# Substitutions in a minibinder for a nuclear transport factor 2 family protein

A tyrosine in a loop of the target, a bacterial nuclear transport factor 2 family protein, lay where the second and fourth helices of a 74-residue minibinder came together. All structures and binding outcomes described here came from a structure prediction model, and none was measured.

Target sequence: MKKLVHRWFDVWRKGNFQDIPVTDDFKHTSPYGTIEGKKEYLEVVEANREKFLGHTFEIHDEIYAENKGCIRYTARKDDFFLEVTEWHYLGDGGITEIVSYYNIEERRIDL

Starting binder: SRPPTPEEEARVEAFLEFLRRYFPEAYRQVVRVLRRGRLSRRDAFEAIEEFDETPAGGNLAGVFLRAVARRVRR

The predicted pose of the binder on its target:
Amino acid sequence: MKKLVHRWFDVWRKGNFQDIPVTDDFKHTSPYGTIEGKKEYLEVVEANREKFLGHTFEIHDEIYAENKGCIRYTARKDDFFLEVTEWHYLGDGGITEIVSYYNIEERRIDL
Amino acid sequence: SRPPTPEEEARVEAFLEFLRRYFPEAYRQVVRVLRRGRLSRRDAFEAIEEFDETPAGGNLAGVFLRAVARRVRR
Repeated sequence: MKKLVHRWFDVWRKGNFQDIPVTDDFKHTSPYGTIEGKKEYLEVVEANREKFLGHTFEIHDEIYAENKGCIRYTARKDDFFLEVTEWHYLGDGGITEIVSYYNIEERRIDL
Repeated sequence: SRPPTPEEEARVEAFLEFLRRYFPEAYRQVVRVLRRGRLSRRDAFEAIEEFDETPAGGNLAGVFLRAVARRVRR
């Protein structure tokens, strides 16, 4: 599990987004919605490519079980930062689901 | 402020559809403030322009909602 999660972070550090180590049925859940499918997720990422480039990722805590991991990290670029706690779930041949918890800066934005 | 041009309105509609599809919680919040008159269509376009210029770090919807929050009237 740990090697797959670290490959995930290496992809985001390098910007080779097509290389994410996920299953075809991958799901990504954020506070604002769920994207279902590796292809669909990569379409969103590639359409917004420049917003994901150039970040550093500092891992603070990581805990692994046989088929899952929980990672607490900070993503940073310039003055932007994002504090994240996220769960990664192992599927057949890769990460099958990520459930991510974060806010911009200090708190969730509610209008 | 002036109403959006047809091109600006098209950008707003395309972005709202993107939110509806992928970030429905964010979509509902934005539509609510638009319907209540707390956010104009011009304000929505300007929030999209700010979003386009801002890093996201994996939080596309949150970055957009911050831009919206700066423009929402009480």

That tyrosine was the target's Tyr32. The site also included a target helix bearing Val44, Asn48, Lys51 and Phe52, a strand with Phe80 and Leu82, and the C-terminal tail. Each round compared one binder substitution with the reference, the best design up to that point.

## Round 1: A26I

Ala26, in the binder's second helix, rested against the target's Tyr32. Replacing it with isoleucine was predicted to be damaging. The variant could not be placed reliably on the target, perhaps because a branched side chain needed more room than the ring allowed.

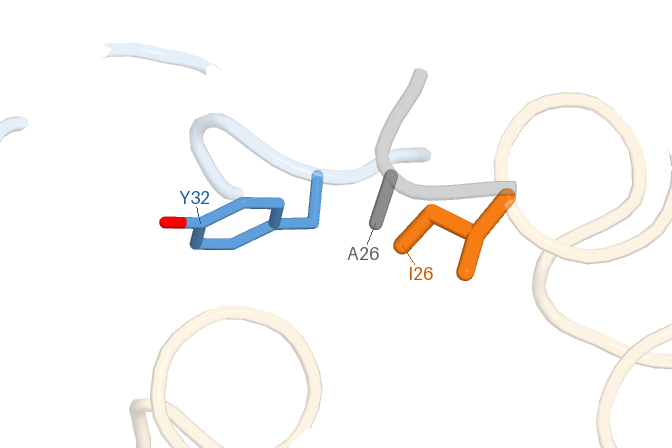
A26I beside the target's Tyr32, with the old side chain in gray, the new one in orange and the target in blue. Here and below, any dashes link polar atoms that lie close in one sampled model; a bond that most other predictions lack is treated as absent in the text.

## Round 2: L60P

Leu60, at the start of the binder's fourth helix, lay against the target's Asn48, Lys51 and Phe52. Proline here made a poorer predicted binder. No dependable complex emerged, and the short ring probably could not fill leucine's space.

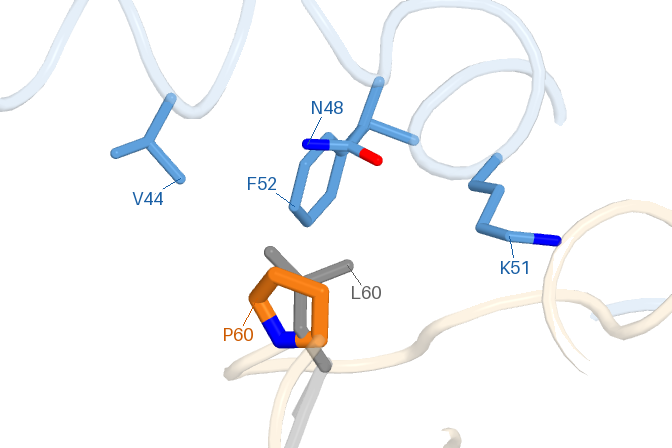
L60P with the target's Val44, Asn48, Lys51 and Phe52.

## Round 3: G58P

The backbone of Gly58, in the binder loop preceding the fourth helix, hydrogen-bonded to the target's Tyr102. Proline was predicted to be tolerated, but was not kept. It preserved that bond and touched the target's Leu82, while binder Leu65 lost contact with target Ile109, so the effects may have cancelled.

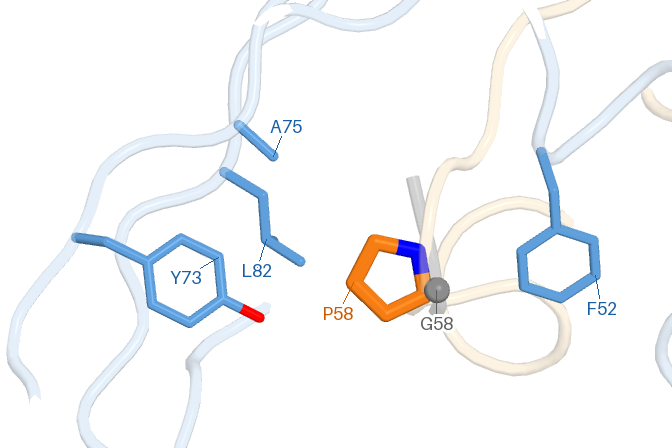
G58P with the target's Phe52, Tyr73, Ala75 and Leu82.

## Round 4: L60S

Serine replaced binder Leu60 beside the target's Asn48, Lys51 and Phe52. By the model, this variant was less likely to bind. Its placement was uncertain, and a small polar group presumably left Phe52 poorly covered.

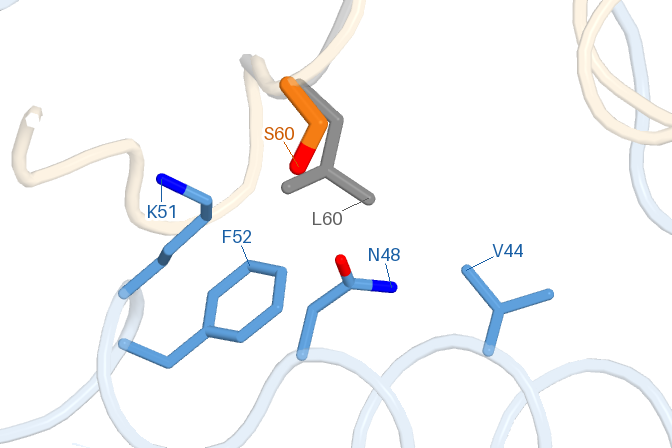
L60S, laid onto the earlier design's pose, with the target's Val44, Asn48, Lys51 and Phe52.

## Round 5: L60H

Histidine took the place of binder Leu60 against the same target helix. The result was expected to be a weaker binder. No trustworthy arrangement was found, but a flat, polar ring plausibly fitted less well than an aliphatic side chain.

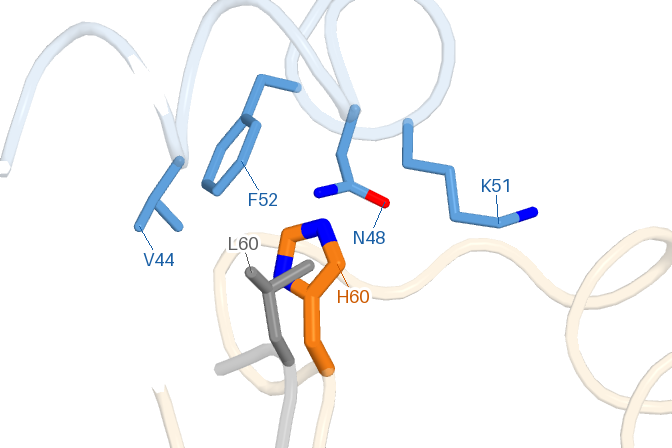
L60H near the target's Val44, Asn48, Lys51 and Phe52.

## Round 6: L60I

Binder Leu60, on the target's Asn48, Lys51 and Phe52, became its isomer isoleucine. Predicted binding was about unchanged, and the starting design remained the reference. Isoleucine held the same partners, and binder Phe23 reached target Val44. Similar size and hydrophobicity apparently sufficed in this design.

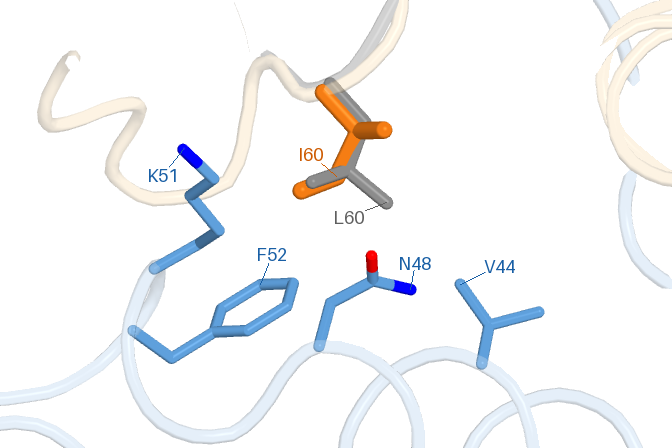
L60I with the target's Val44, Asn48, Lys51 and Phe52.

## Round 7: F51W

Phe51, in the binder's third helix, leaned on the target's Lys51 and hydrogen-bonded to it through the backbone. Tryptophan brought a predicted gain, and this design became the reference. Both interactions persisted, and binder Val63 now met target Phe80. The broader ring may have covered the lysine's aliphatic stem better.

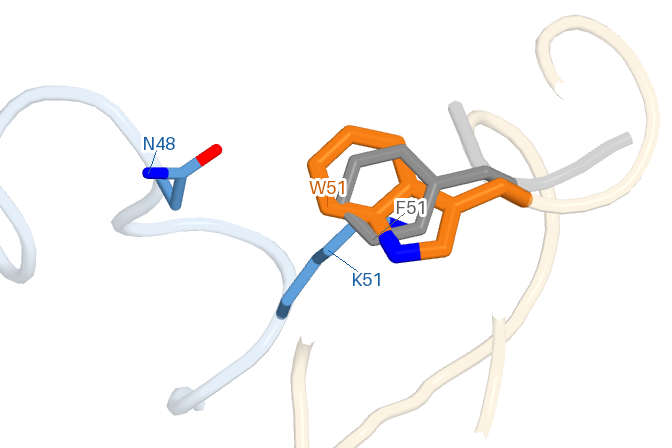
F51W beside the target's Asn48 and Lys51.

## Round 8: G57F

Gly57, in the binder loop, made backbone hydrogen bonds to the target's Lys51 and His55. With phenylalanine, the design was about as likely to bind, by the model, and glycine stayed.

The ring nestled among the target's Trp12, Phe52, His55, Phe57, Ala75, Phe80 and Leu82. However, glycine's hydrogen bonds disappeared, and among other shifts binder Ala56 traded its backbone bond with target Lys51 for one with His55. The added burial may only have paid for rearranging the loop.

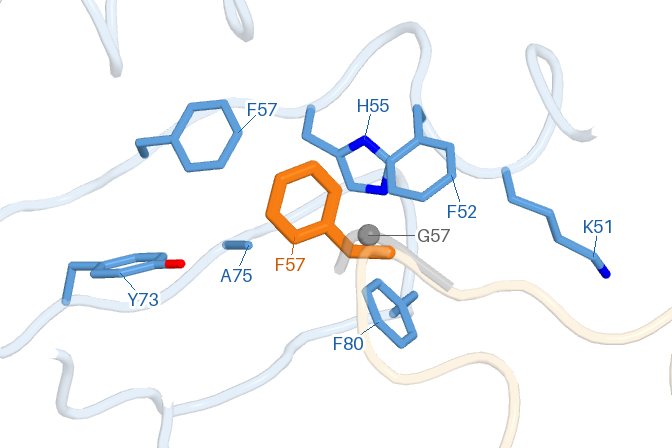
G57F among target residues including Lys51, Phe52, His55, Phe57 and Phe80.

## Round 9: L60K

Lysine was substituted for binder Leu60, which touched the target's Asn48, Lys51 and Phe52. The predicted loss was large. The model settled on no reliable complex, possibly because a positive charge would have been partly buried next to Lys51.

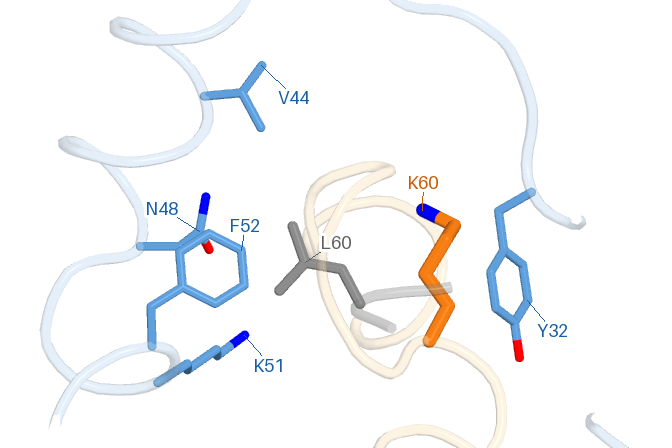
L60K with the target's Tyr32, Val44, Asn48, Lys51 and Phe52.

## Round 10: L60E

Glutamate put the opposite charge where binder Leu60 met the target helix. This was predicted to be severely damaging, again without a credible bound arrangement. Since both charges fared badly, the likelier problem was taking any charged group away from water at a hydrophobic contact.

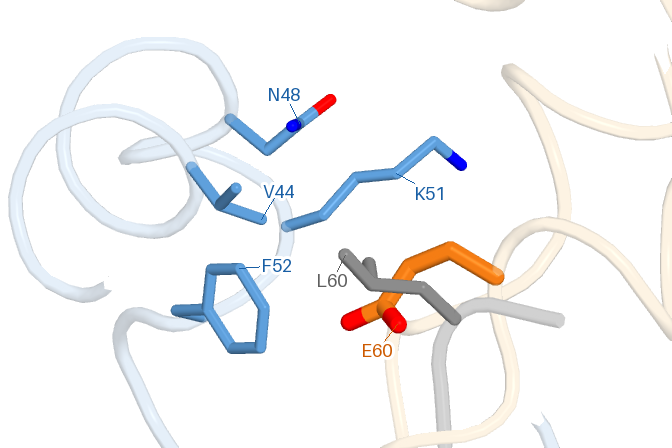
L60E with the target's Val44, Asn48, Lys51 and Phe52.

## Round 11: Q29R

Gln29, in the binder's second helix, only grazed the target's Arg108, Ile109 and Leu111. Arginine was predicted to be advantageous and joined F51W in the reference. It merely brushed the target's Tyr32, Ile109 and Leu111, while binder Phe23 picked up target Ile35. These contacts did not clearly explain the gain.

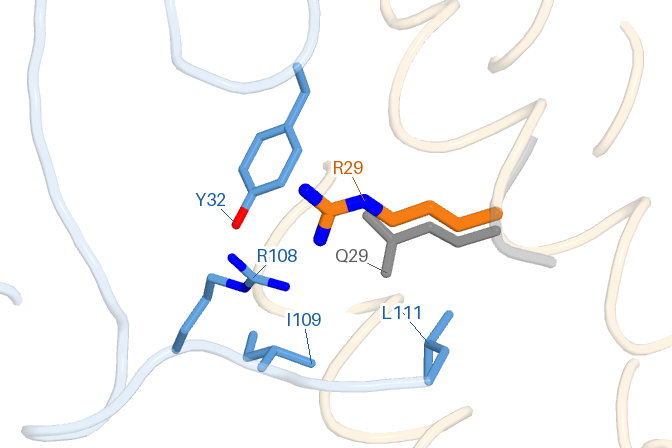
Q29R with the target's Tyr32, Arg108, Ile109 and Leu111.

## Round 12: G58P

Proline again replaced binder Gly58, whose backbone bonded to target Tyr102, now alongside F51W/Q29R. This time it made a far poorer predicted binder. As before, proline kept the bond and touched target Leu82, so the contacts left the difference unexplained. A neutral result in one background had not transferred to another.

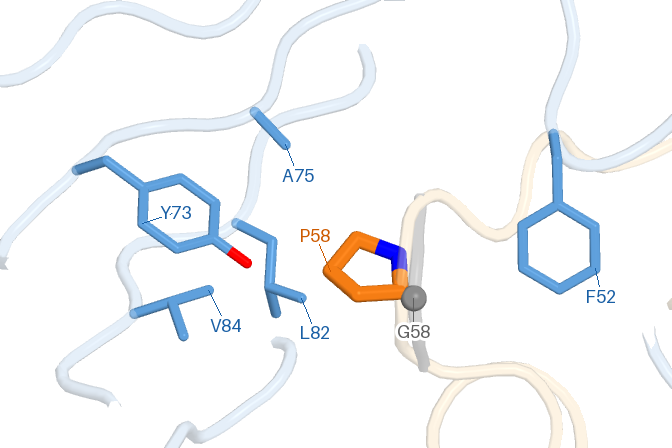
G58P with the target's Phe52, Tyr73, Ala75, Leu82 and Val84.

## Round 13: V68Y

Val68, in the binder's fourth helix, contacted the target's terminal Leu111. The tyrosine variant was expected to be a much weaker binder. Its position on the target was unresolved, and the large ring may have crowded the tail or the binder's own helices.

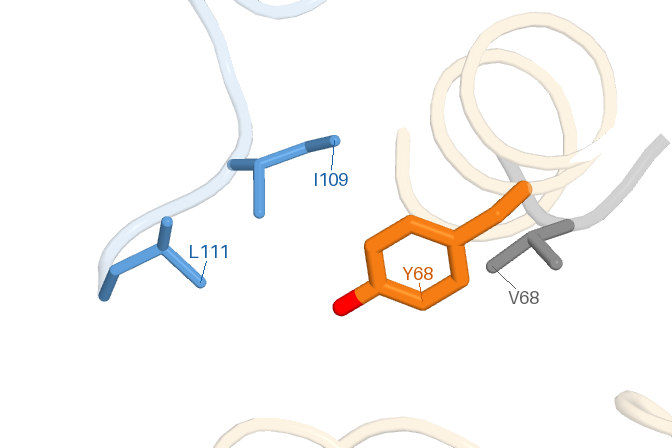
V68Y beside the target's Ile109 and Leu111.

## Round 14: G57L

Leucine replaced binder Gly57, whose backbone bonded to the target's His55. A large predicted loss followed. Leucine reached the target's Trp12, Phe52, His55, Phe57 and Phe80, but the hydrogen bond was gone. Although some contacts formed elsewhere, binder Glu25 lost its packing and backbone bond with target Tyr32, and binder Phe23 left target Ile35. As with phenylalanine, filling this pocket seemed to disturb other contacts, here at greater cost.

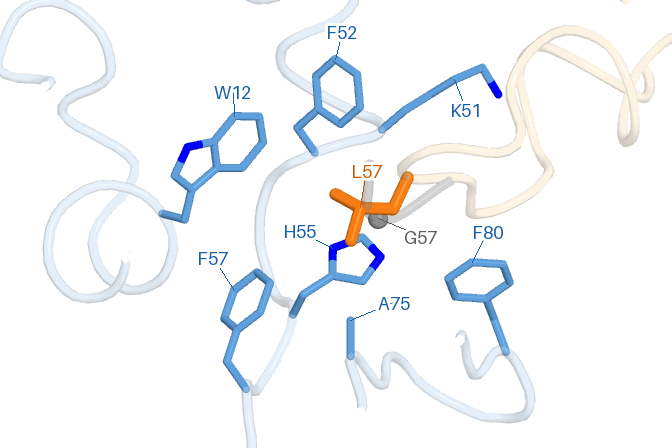
G57L among target residues including Trp12, Phe52, His55, Phe57 and Phe80.

## Round 15: L60I

Isoleucine was tried in the F51W/Q29R background, where binder Leu60 still met the target's Asn48, Lys51 and Phe52. The variant was less likely to bind, by the model. Unlike in round 6, isoleucine missed Asn48, and binder Val33 parted from target Leu111. Branching nearer the backbone may have suited this background less well.

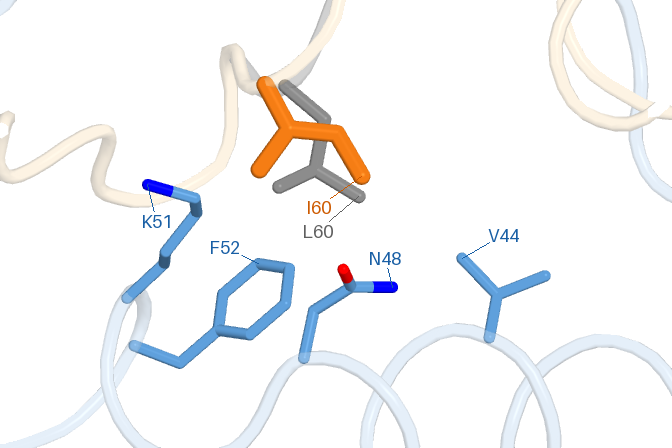
L60I near the target's Val44, Asn48, Lys51 and Phe52.

## Round 16: G62W

Gly62, in the binder's fourth helix, made only glancing contact with the target's Tyr32 and Ile109. Tryptophan was predicted to be strongly damaging. It lay against Ile109, but binder Phe23 and Pro55 lost the target's Ile35 and Phe80, respectively. Its bulk probably shifted the binder on the target.

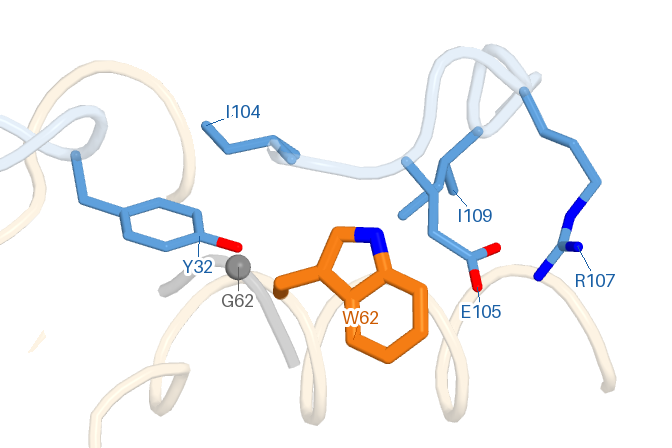
G62W with the target's Tyr32, Ile104, Glu105, Arg107 and Ile109.

## Round 17: N59A

Asn59, in the binder loop, sat against the target's Leu82 and Tyr102. Alanine gave a better predicted binder and was kept. It retained both partners, suggesting that a methyl group suited this largely nonpolar spot better than an amide.

Contacts along the target's tail also changed. Binder Arg29 gained a salt bridge to target Glu105, binder Arg29 and Arg38 approached the like charges of target Arg108 and Arg107, and binder Val33 and Val68 left target Leu111. The gain therefore need not have been purely local.

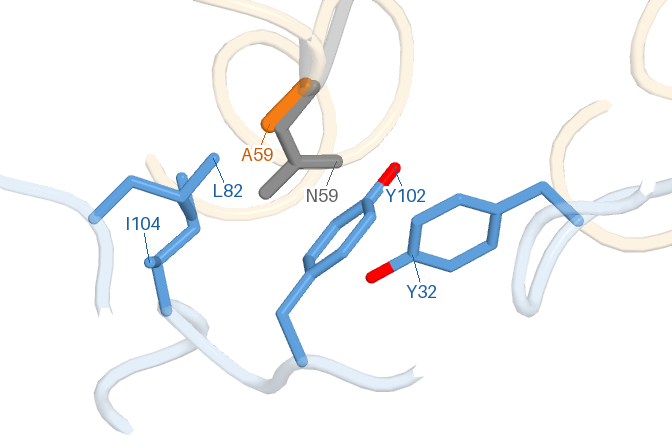
N59A with the target's Tyr32, Leu82, Tyr102 and Ile104.

## The design with Q29R/F51W/N59A

The best design carried Q29R/F51W/N59A and was expected to be a far stronger binder than the starting one, with a confidently modelled interface.

Final binder: SRPPTPEEEARVEAFLEFLRRYFPEAYRRVVRVLRRGRLSRRDAFEAIEEWDETPAGGALAGVFLRAVARRVRR

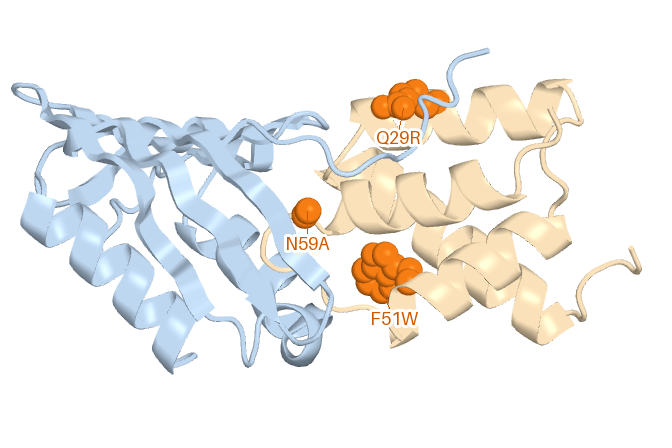
The final complex, with the target pale blue, the binder pale orange and the Q29R/F51W/N59A side chains as orange spheres.

## What the predictions favored

Against the target's helix, the predictions favored leucine at binder position 60 and tryptophan at 51, with the backbone of binder loop residues 54, 56 and 57 hydrogen-bonding to target Lys51. Binder Phe23, Glu25, Ala26, Ala61 and Leu65 surrounded target Tyr32. Alanine was preferred at binder position 59, and arginine at 29, where it ended up paired with the target's Glu105 and Asp110.

The predictions disfavored polar, charged or proline residues at binder position 60, and the bulkier side chains tried at 26, 62 and 68. Isoleucine at 60 and the replacements for Gly57 and Gly58 were neutral at best, so the model favored keeping that leucine and both loop glycines, even where a larger residue touched more of the target.